Biochemist: The target is a RiboL-PSP-HEPN domain-containing protein from Alphaproteobacteria: MPISENAGASAVKSPFDDLQIDAALVCEFFGVFGRFEYAMKATIYCTGDRYGNALPHWHELKDRLGQPILDVETDRVAKAIAYLLEEPPKVQMFVHGRAEFMERDLDGENSGVKAIEAAKRVRNNLFHGGKHTPHSPPERDTRLIQASLAIIEACLSVDEALKTEFEQQLI

The starting minibinder is: DDDDDDDDGDNAEEADYKIKIAEEAIEYIAKNVPGVSSREIRRLYRMLKRLVELAANGDFDAFEELAQKLFAELGRILKAQ

Predicted starting complex, target first:
């Protein structure tokens, strides 16, 4: 249902308007990360929560692919890694009974591990509403999304099993 | 030992947000993409309704499978601009 049904008032802008991010890019992000996580769960990159639900295992992804993605010799991936490390996304944390975005260093033994962690942070921030990032410049969110998508592409390029599962979900 | 700060994620919360974003994307397409027929818009809303049903039933695996396909289709429509 559209949210802008009230007559006589300024139309309520869609979340896309408030985020000031291209709608195609937002849909690409949700589609690609959703497909990627679904593919992860069909490979070794799967774990379970305490209730037995299947979850994408981002820790295992970082451990296995952190170094290999550094060998992807494209300008796009190199710039994405550099950006995510220089300007890491904040972490949504539960503090004093509410969600808050806080600065937190990226952990990892190399820049590839750190870049994958950063991409996961971008995913978490956007899949949970991203509401606490409205103070970011619009270009910041766009760059975070683009860099994160480049990291996903790099992961797919260095793991054939993961790539196969990802591609089987396209249809 | 535990280096995963993974938000275990509330599947229902993530699903609700994805439903909201998908609905906004369909509305945007209906208003701003002249080459998309009413029939196609109705088909997209049927996919969205199915997502709502899957989330309400707690079938989050089927939800995620359908959601990524819907967003891929929405993205293709928007990129054709």
């Amino acid at each position: 249902m559209p949210i802008s049904e009230n007559a006589g008032a300024s139309a309520v802008k869609s979340p896309f308007d408030d985020l000031q991010i291209d709608a195609a890019l937002v849909c690409e992000f949700f589609g690609v990360f959703g497909r990627f996580e679904y593919a992860m769960k069909a490979t070794i990159y799967c774990t379970g929560d305490r209730y037995g639900n299947a979850l994408p295992h981002w820790h295992e992804l970082k451990d296995r692919l952190g170094q290999p993605i550094l060998d992807v010799e494209t300008d796009r991936v190199a710039k994405a890694i550099a950006y995510l490390l220089e300007e890491p996304p904040k972490v949504q944390m539960f503090v004093h009974g509410r969600a808050e975005f806080m600065e937190r260093d990226l952990d990892g033994e190399n820049s590839g591990v750190k870049a994958i962690e950063a991409a996961k942070r971008v995913r978490n921030n956007l899949f949970h509403g991203g509401k606490h990032t409205p103070h970011s410049p619009p270009e910041r969110d766009t760059r975070l999304i683009q860099a994160s998508l480049a990291i996903i592409e790099a992961c797919l390029s260095v793991d054939e099993a993961l790539k196969t599962e990802f591609e089987q979900q396209l249809i | 030992d535990d280096d995963d700060d993974d938000d275990d994620g509330d599947n229902a919360e993530e699903a609700d947000y994805k439903i909201k974003i998908a609905e906004e994307a369909i509305e945007y397409i209906a208003k701003n993409v002249p080459g998309v027929s009413s029939r196609e818009i109705r088909r997209l809303y049927r996919m969205l309704k199915r997502l709502v049903e899957l989330a309400a039933n707690g079938d989050f695996d089927a939800f995620e499978e359908l959601a990524q396909k819907l967003f891929a289709e929405l993205g293709r429509i928007l990129k054709a601009q």

Structural biologist: All structures and binding effects here are computed predictions, not measurements.

Biochemist: In the binder, are aspartate 7 to asparagine, tyrosine 17 to phenylalanine and glutamine 68 to alanine together harmful or helpful?

Structural biologist: Harmful, by prediction, so the start remains the running best. Phe17 keeps the target's Phe30 but leaves Phe127, and Ala68 cannot make glutamine's hydrogen bond to target Arg35. The binder also shifts, so no single substitution can be blamed.

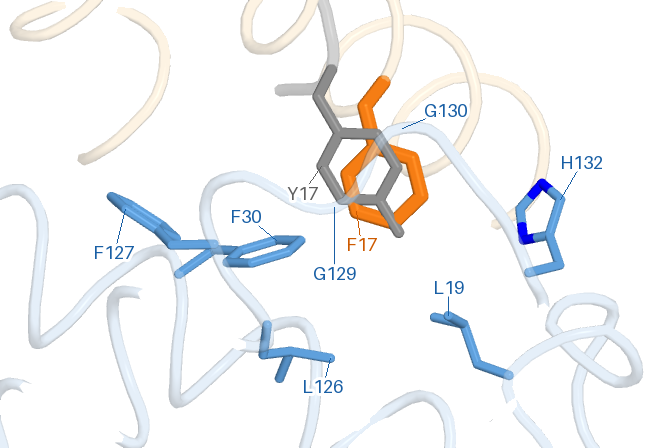
Tyrosine 17 to phenylalanine, old side chain gray and new orange, with target residues including Phe30 and Phe127 in blue. Dashes in these pictures mark polar contacts in a single prediction; only those that persist from model to model count as bonds in the text.

Biochemist: With glutamate 14 to aspartate, glutamate 24 to leucine, tyrosine 28 to glutamate and phenylalanine 71 to tyrosine, does binding go down?

Structural biologist: Yes, predicted binding drops, and none is kept. Glu14 forms a salt bridge with target Arg123 and a hydrogen bond with His128; aspartate, probably too short, loses both. That may outweigh Glu28's new hydrogen bond to target Ser14.

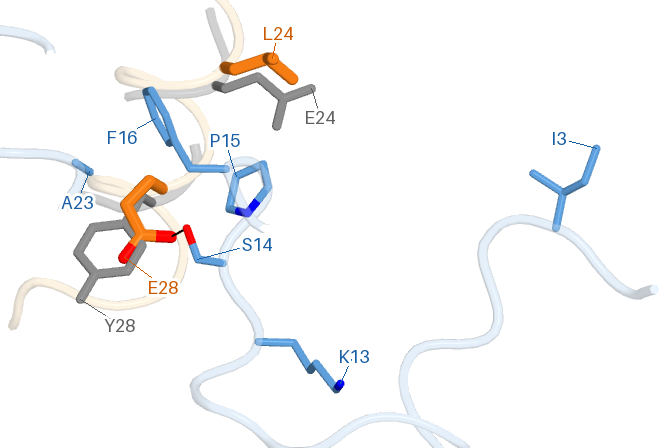
Glutamate 24 to leucine and tyrosine 28 to glutamate, with target Ser14, Pro15 and Phe16.

Biochemist: Aspartate 8 to alanine, aspartate 61 to glutamate, glutamate 64 to arginine and glutamine 68 to serine: tighter, looser or the same?

Structural biologist: Looser in the model, so the start stands. Glu61 preserves the salt bridge to target Lys41, and Arg64 reaches target Tyr38. But Ser68 loses target Arg35, and as the binder moves, its Glu14 parts from target Arg123 and His128.

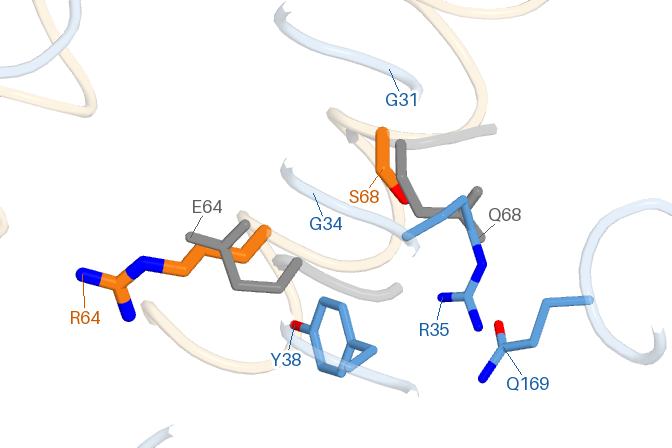
Glutamine 68 to serine and glutamate 64 to arginine, with target Gly34, Arg35 and Tyr38.

Biochemist: Do aspartate 4 to arginine, isoleucine 21 to phenylalanine, tyrosine 28 to histidine and glutamine 68 to alanine improve affinity?

Structural biologist: Yes, predicted affinity improves, and this becomes the running best. Where Ile21 meets the target's Phe16 and Phe30, Phe21 also reaches Pro15, Val26 and Cys27. His28 settles against target Phe16, and Ala68 against target Gly31. The aromatic ring at 21 plausibly fills a hydrophobic patch better, though this round doesn't isolate it.

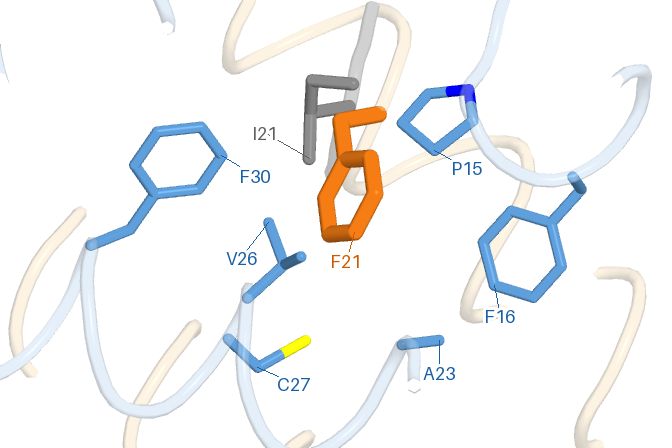
Isoleucine 21 to phenylalanine, with target Pro15, Phe16, Val26 and Phe30.

Biochemist: Do aspartate 5 to tyrosine, glutamate 65 to lysine, leucine 74 to phenylalanine and leucine 78 to tyrosine strengthen binding?

Structural biologist: No, computed binding gets far weaker, and they are discarded. Tyr78 extends leucine's contacts to target Phe16 and Cys27, while the binder's Phe21 loses target Pro15 and Cys27. The added rings may crowd that patch, although the charge reversal at 65 could also matter.

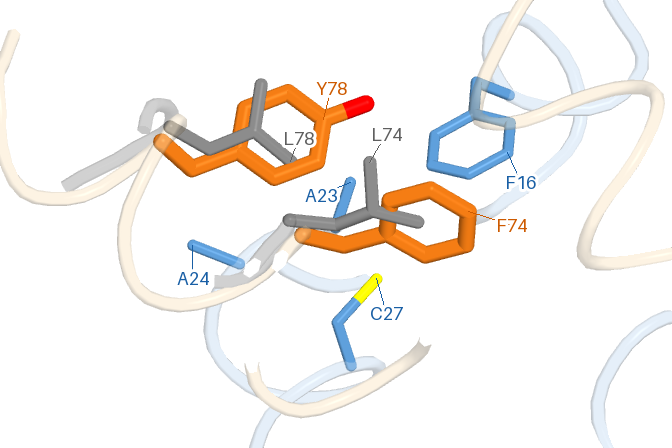
Leucine 78 to tyrosine and leucine 74 to phenylalanine, with target Phe16, Ala23, Ala24 and Cys27.

Biochemist: With phenylalanine 21 to leucine, glutamate 24 to valine and histidine 28 to tryptophan, would the binder hold on more firmly?

Structural biologist: No, far less firmly by prediction, so the running best stays. Of the target patch that Phe21 covers, Leu21 retains only Phe30, and Trp28 loses histidine's contact with target Phe16. Reduced hydrophobic packing is a likely cause.

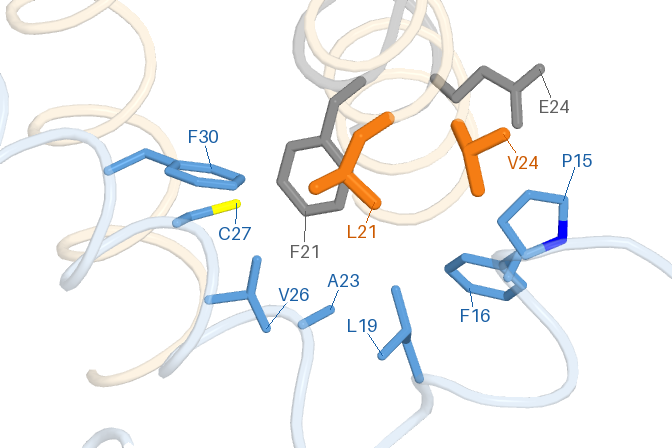
Phenylalanine 21 to leucine and glutamate 24 to valine, with target Pro15, Phe16 and Phe30.

Biochemist: Is glutamate 24 to glycine, alone, harmful or helpful?

Structural biologist: Helpful in the model, and it joins the running best. Glutamate lies against target Ser14 and Phe16, which glycine only grazes. The binder shifts, its Phe21 leaves target Cys27, and its Lys20 gains a backbone hydrogen bond to target Ser14. Glycine usually destabilizes helices, but removing the side chain may allow a better fit here.

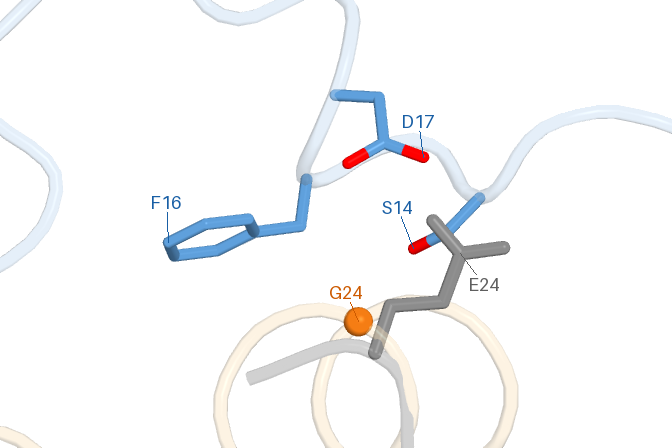
Glutamate 24 to glycine, with target Ser14, Phe16 and Asp17.

Biochemist: If I introduce aspartate 8 to alanine, tyrosine 17 to phenylalanine, phenylalanine 21 to tryptophan and lysine 49 to arginine, does binding go down?

Structural biologist: No, predicted binding holds steady, and the set isn't adopted. Trp21 keeps phenylalanine's contacts and adds target Ala23 and Cys27, so a larger ring seems to fit. Hydrogen bonds from binder Lys20 and Glu65 disappear, perhaps offsetting that packing.

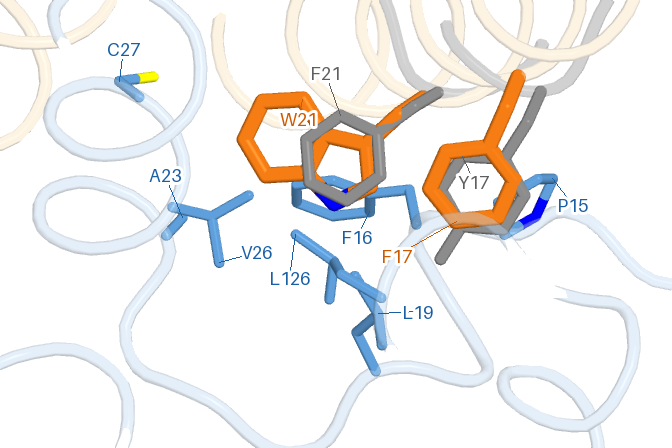
Phenylalanine 21 to tryptophan and tyrosine 17 to phenylalanine, with target Pro15, Phe16, Leu19 and Ala23.

Biochemist: Give a verdict on arginine 4 to methionine, glutamate 13 to leucine and glutamate 23 to aspartate: tighter, looser or the same?

Structural biologist: About the same, as computed, so none is carried forward. Leu13 gives up a salt bridge to target Lys131, and Asp23 only skims target Ile3, where glutamate rests. Those contacts appear dispensable.

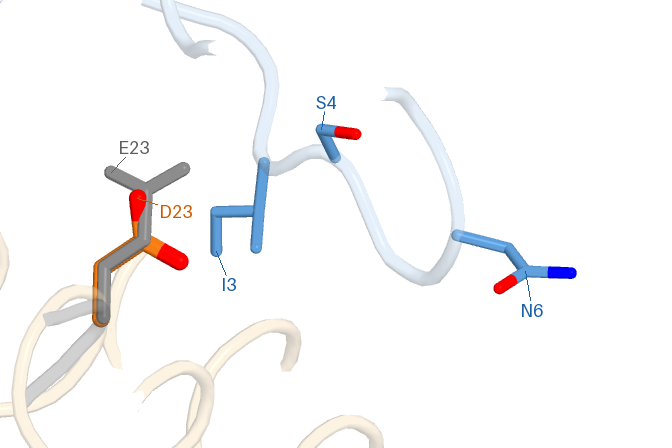
Glutamate 23 to aspartate, with target Ile3, Ser4 and Asn6.

Biochemist: Does tyrosine 17 to phenylalanine by itself improve affinity?

Structural biologist: No, predicted affinity is steady, and the running best is unchanged. Either ring sits against target Pro15, Phe30 and Phe127, suggesting that the hydroxyl contributes little.

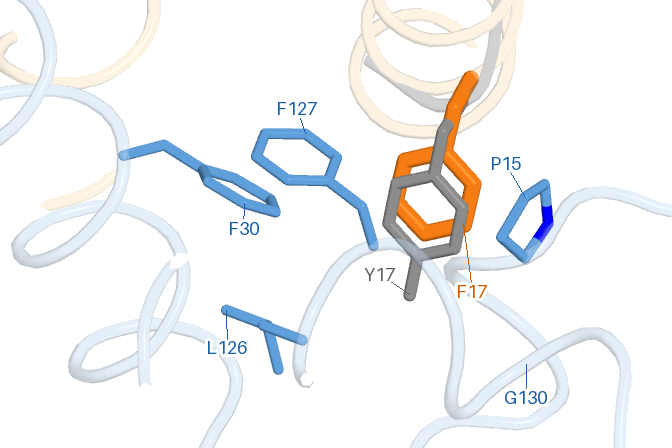
Tyrosine 17 to phenylalanine, with target Pro15, Phe30 and Phe127.

Biochemist: Do phenylalanine 21 to arginine, tyrosine 45 to histidine and lysine 79 to isoleucine strengthen binding?

Structural biologist: No, binding is expected to be far weaker, and they are dropped. The binder can't be placed reliably, so there are no new contacts to interpret. Its Tyr45 and Lys79 hardly engage the target beforehand, which makes a charge at 21, facing hydrophobic residues, the main suspect.

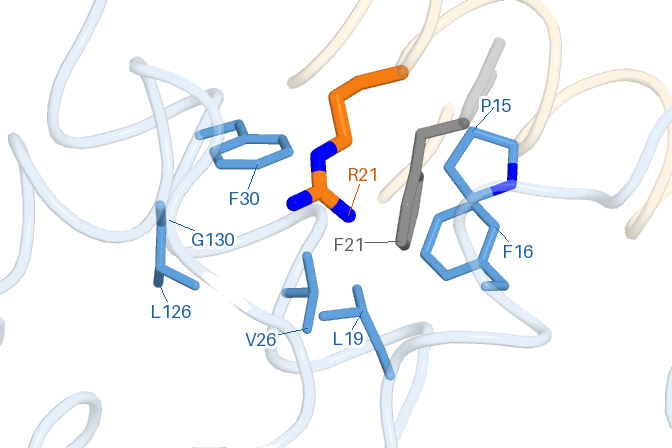
Phenylalanine 21 to arginine, with target Phe16, Leu19, Val26 and Phe30.

Biochemist: Would lysine 69 to glutamine give a firmer hold?

Structural biologist: No, the modelled hold is about as firm as before, so lysine stays. It only brushes target Leu170 and Ile171, and glutamine makes no lasting contact, so little seems to be at stake.

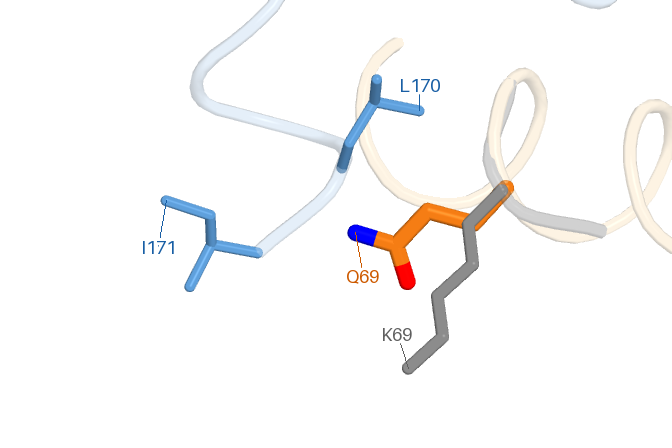
Lysine 69 to glutamine, with target Leu170 and Ile171.

Biochemist: Are tyrosine 17 to phenylalanine, lysine 18 to leucine and glutamate 64 to glutamine harmful or helpful?

Structural biologist: Helpful by prediction, making a new running best. Leu18 keeps lysine's contact with target Phe127 and adds Phe30, a nonpolar match for those rings. Glu64 has no stable partner, whereas Gln64 hydrogen-bonds to target Glu37 and Lys41, probably because an amide can both donate and accept without repelling Glu37. Since Phe17 alone is neutral, the gain likely involves Leu18, Gln64 or both.

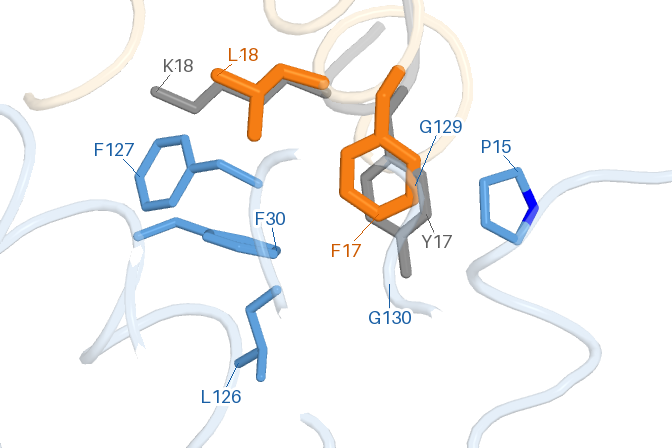
Tyrosine 17 to phenylalanine and lysine 18 to leucine, with target Phe30, Phe127 and Gly129.

Biochemist: With glutamate 14 to leucine, phenylalanine 21 to leucine and leucine 78 to phenylalanine, does binding go down?

Structural biologist: Yes, it drops in the model, and the set is rejected. Leu14 cannot make glutamate's polar bonds to target Arg123 and His128, and Leu21 loses target Leu19 and Val26. Phe78 gains target Phe16 and Cys27, apparently without compensating.

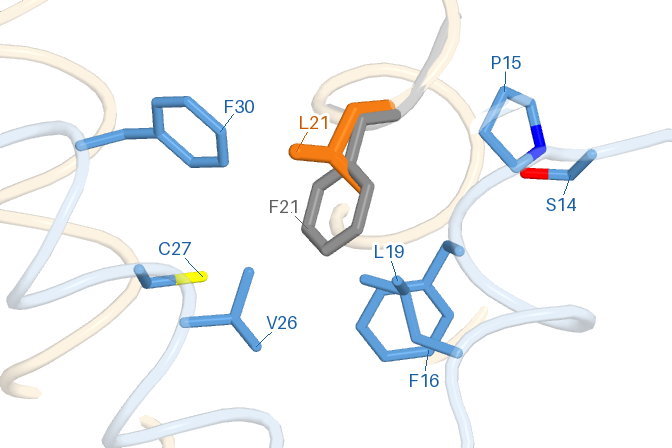
Phenylalanine 21 to leucine, with target Phe16, Leu19, Val26 and Phe30.

Biochemist: Glutamate 65 to tyrosine: tighter, looser or the same?

Structural biologist: About the same by prediction, so glutamate remains. Tyrosine still leans on target Tyr38 but trades the hydrogen bond there for one to the backbone of target Leu170, seemingly an even exchange.

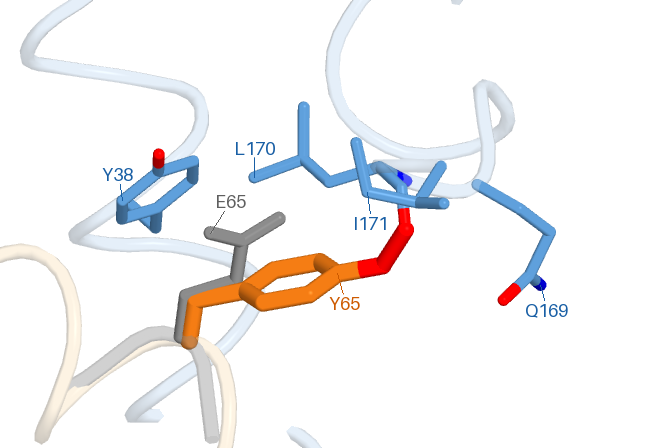
Glutamate 65 to tyrosine, with target Tyr38 and Leu170.

Biochemist: Does aspartate 8 to glycine improve affinity?

Structural biologist: No, computed affinity is steady, and aspartate is retained. Either residue scarcely meets target Asp49. In the binder's N-terminal loop, Asp3 gains target Trp58 and His59 while Asp5 loses its salt bridge to target Lys120, changes that may cancel.

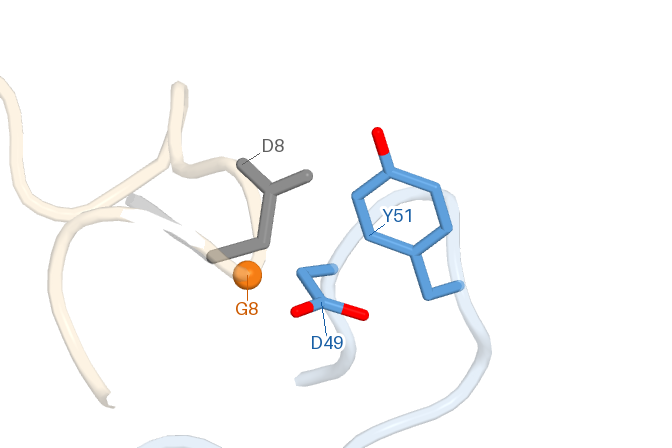
Aspartate 8 to glycine, with target Asp49 and Tyr51.

Biochemist: Which design is best overall?

Structural biologist: The one from round thirteen, predicted to bind far better than the start. It carries Arg4, Phe17, Leu18, Phe21, Gly24, His28, Gln64 and Ala68: DDDRDDDDGDNAEEADFLIKFAEGAIEHIAKNVPGVSSREIRRLYRMLKRLVELAANGDFDAFQELAAKLFAELGRILKAQ

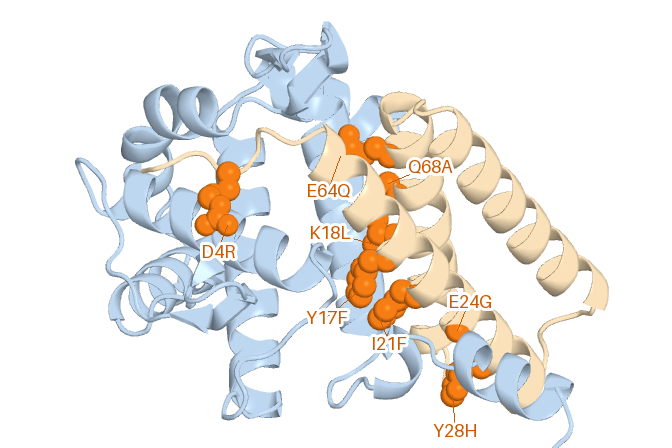
The final complex, target pale blue and binder pale orange, with side chains that differ from the start as orange spheres.

Biochemist: So what does this target want from a binder?

Structural biologist: The predictions favor a hydrophobic face on the binder's first helix: an aromatic ring at 21 for target Pro15, Phe16, Leu19, Val26 and Phe30, then another at 17 and leucine at 18 for target Phe30 and Phe127. Flanking these, they favor glycine at 24 and glutamate at 14, which reaches target Arg123 and His128.

On the third helix, they favor polar partners, Asp61, Gln64 and Glu65, for the target's Glu37, Tyr38 and Lys41 patch. Binder Ala68 fits against target Gly31 and Gly34, while binder Phe71, Leu74 and Leu78 cover the nonpolar surface around target Cys27.

They argue against leucine or arginine at 21, aspartate or leucine at 14, and aromatic rings at 74 or 78. Those warnings all come from combined substitutions, and only Gly24 is shown to improve predicted binding on its own.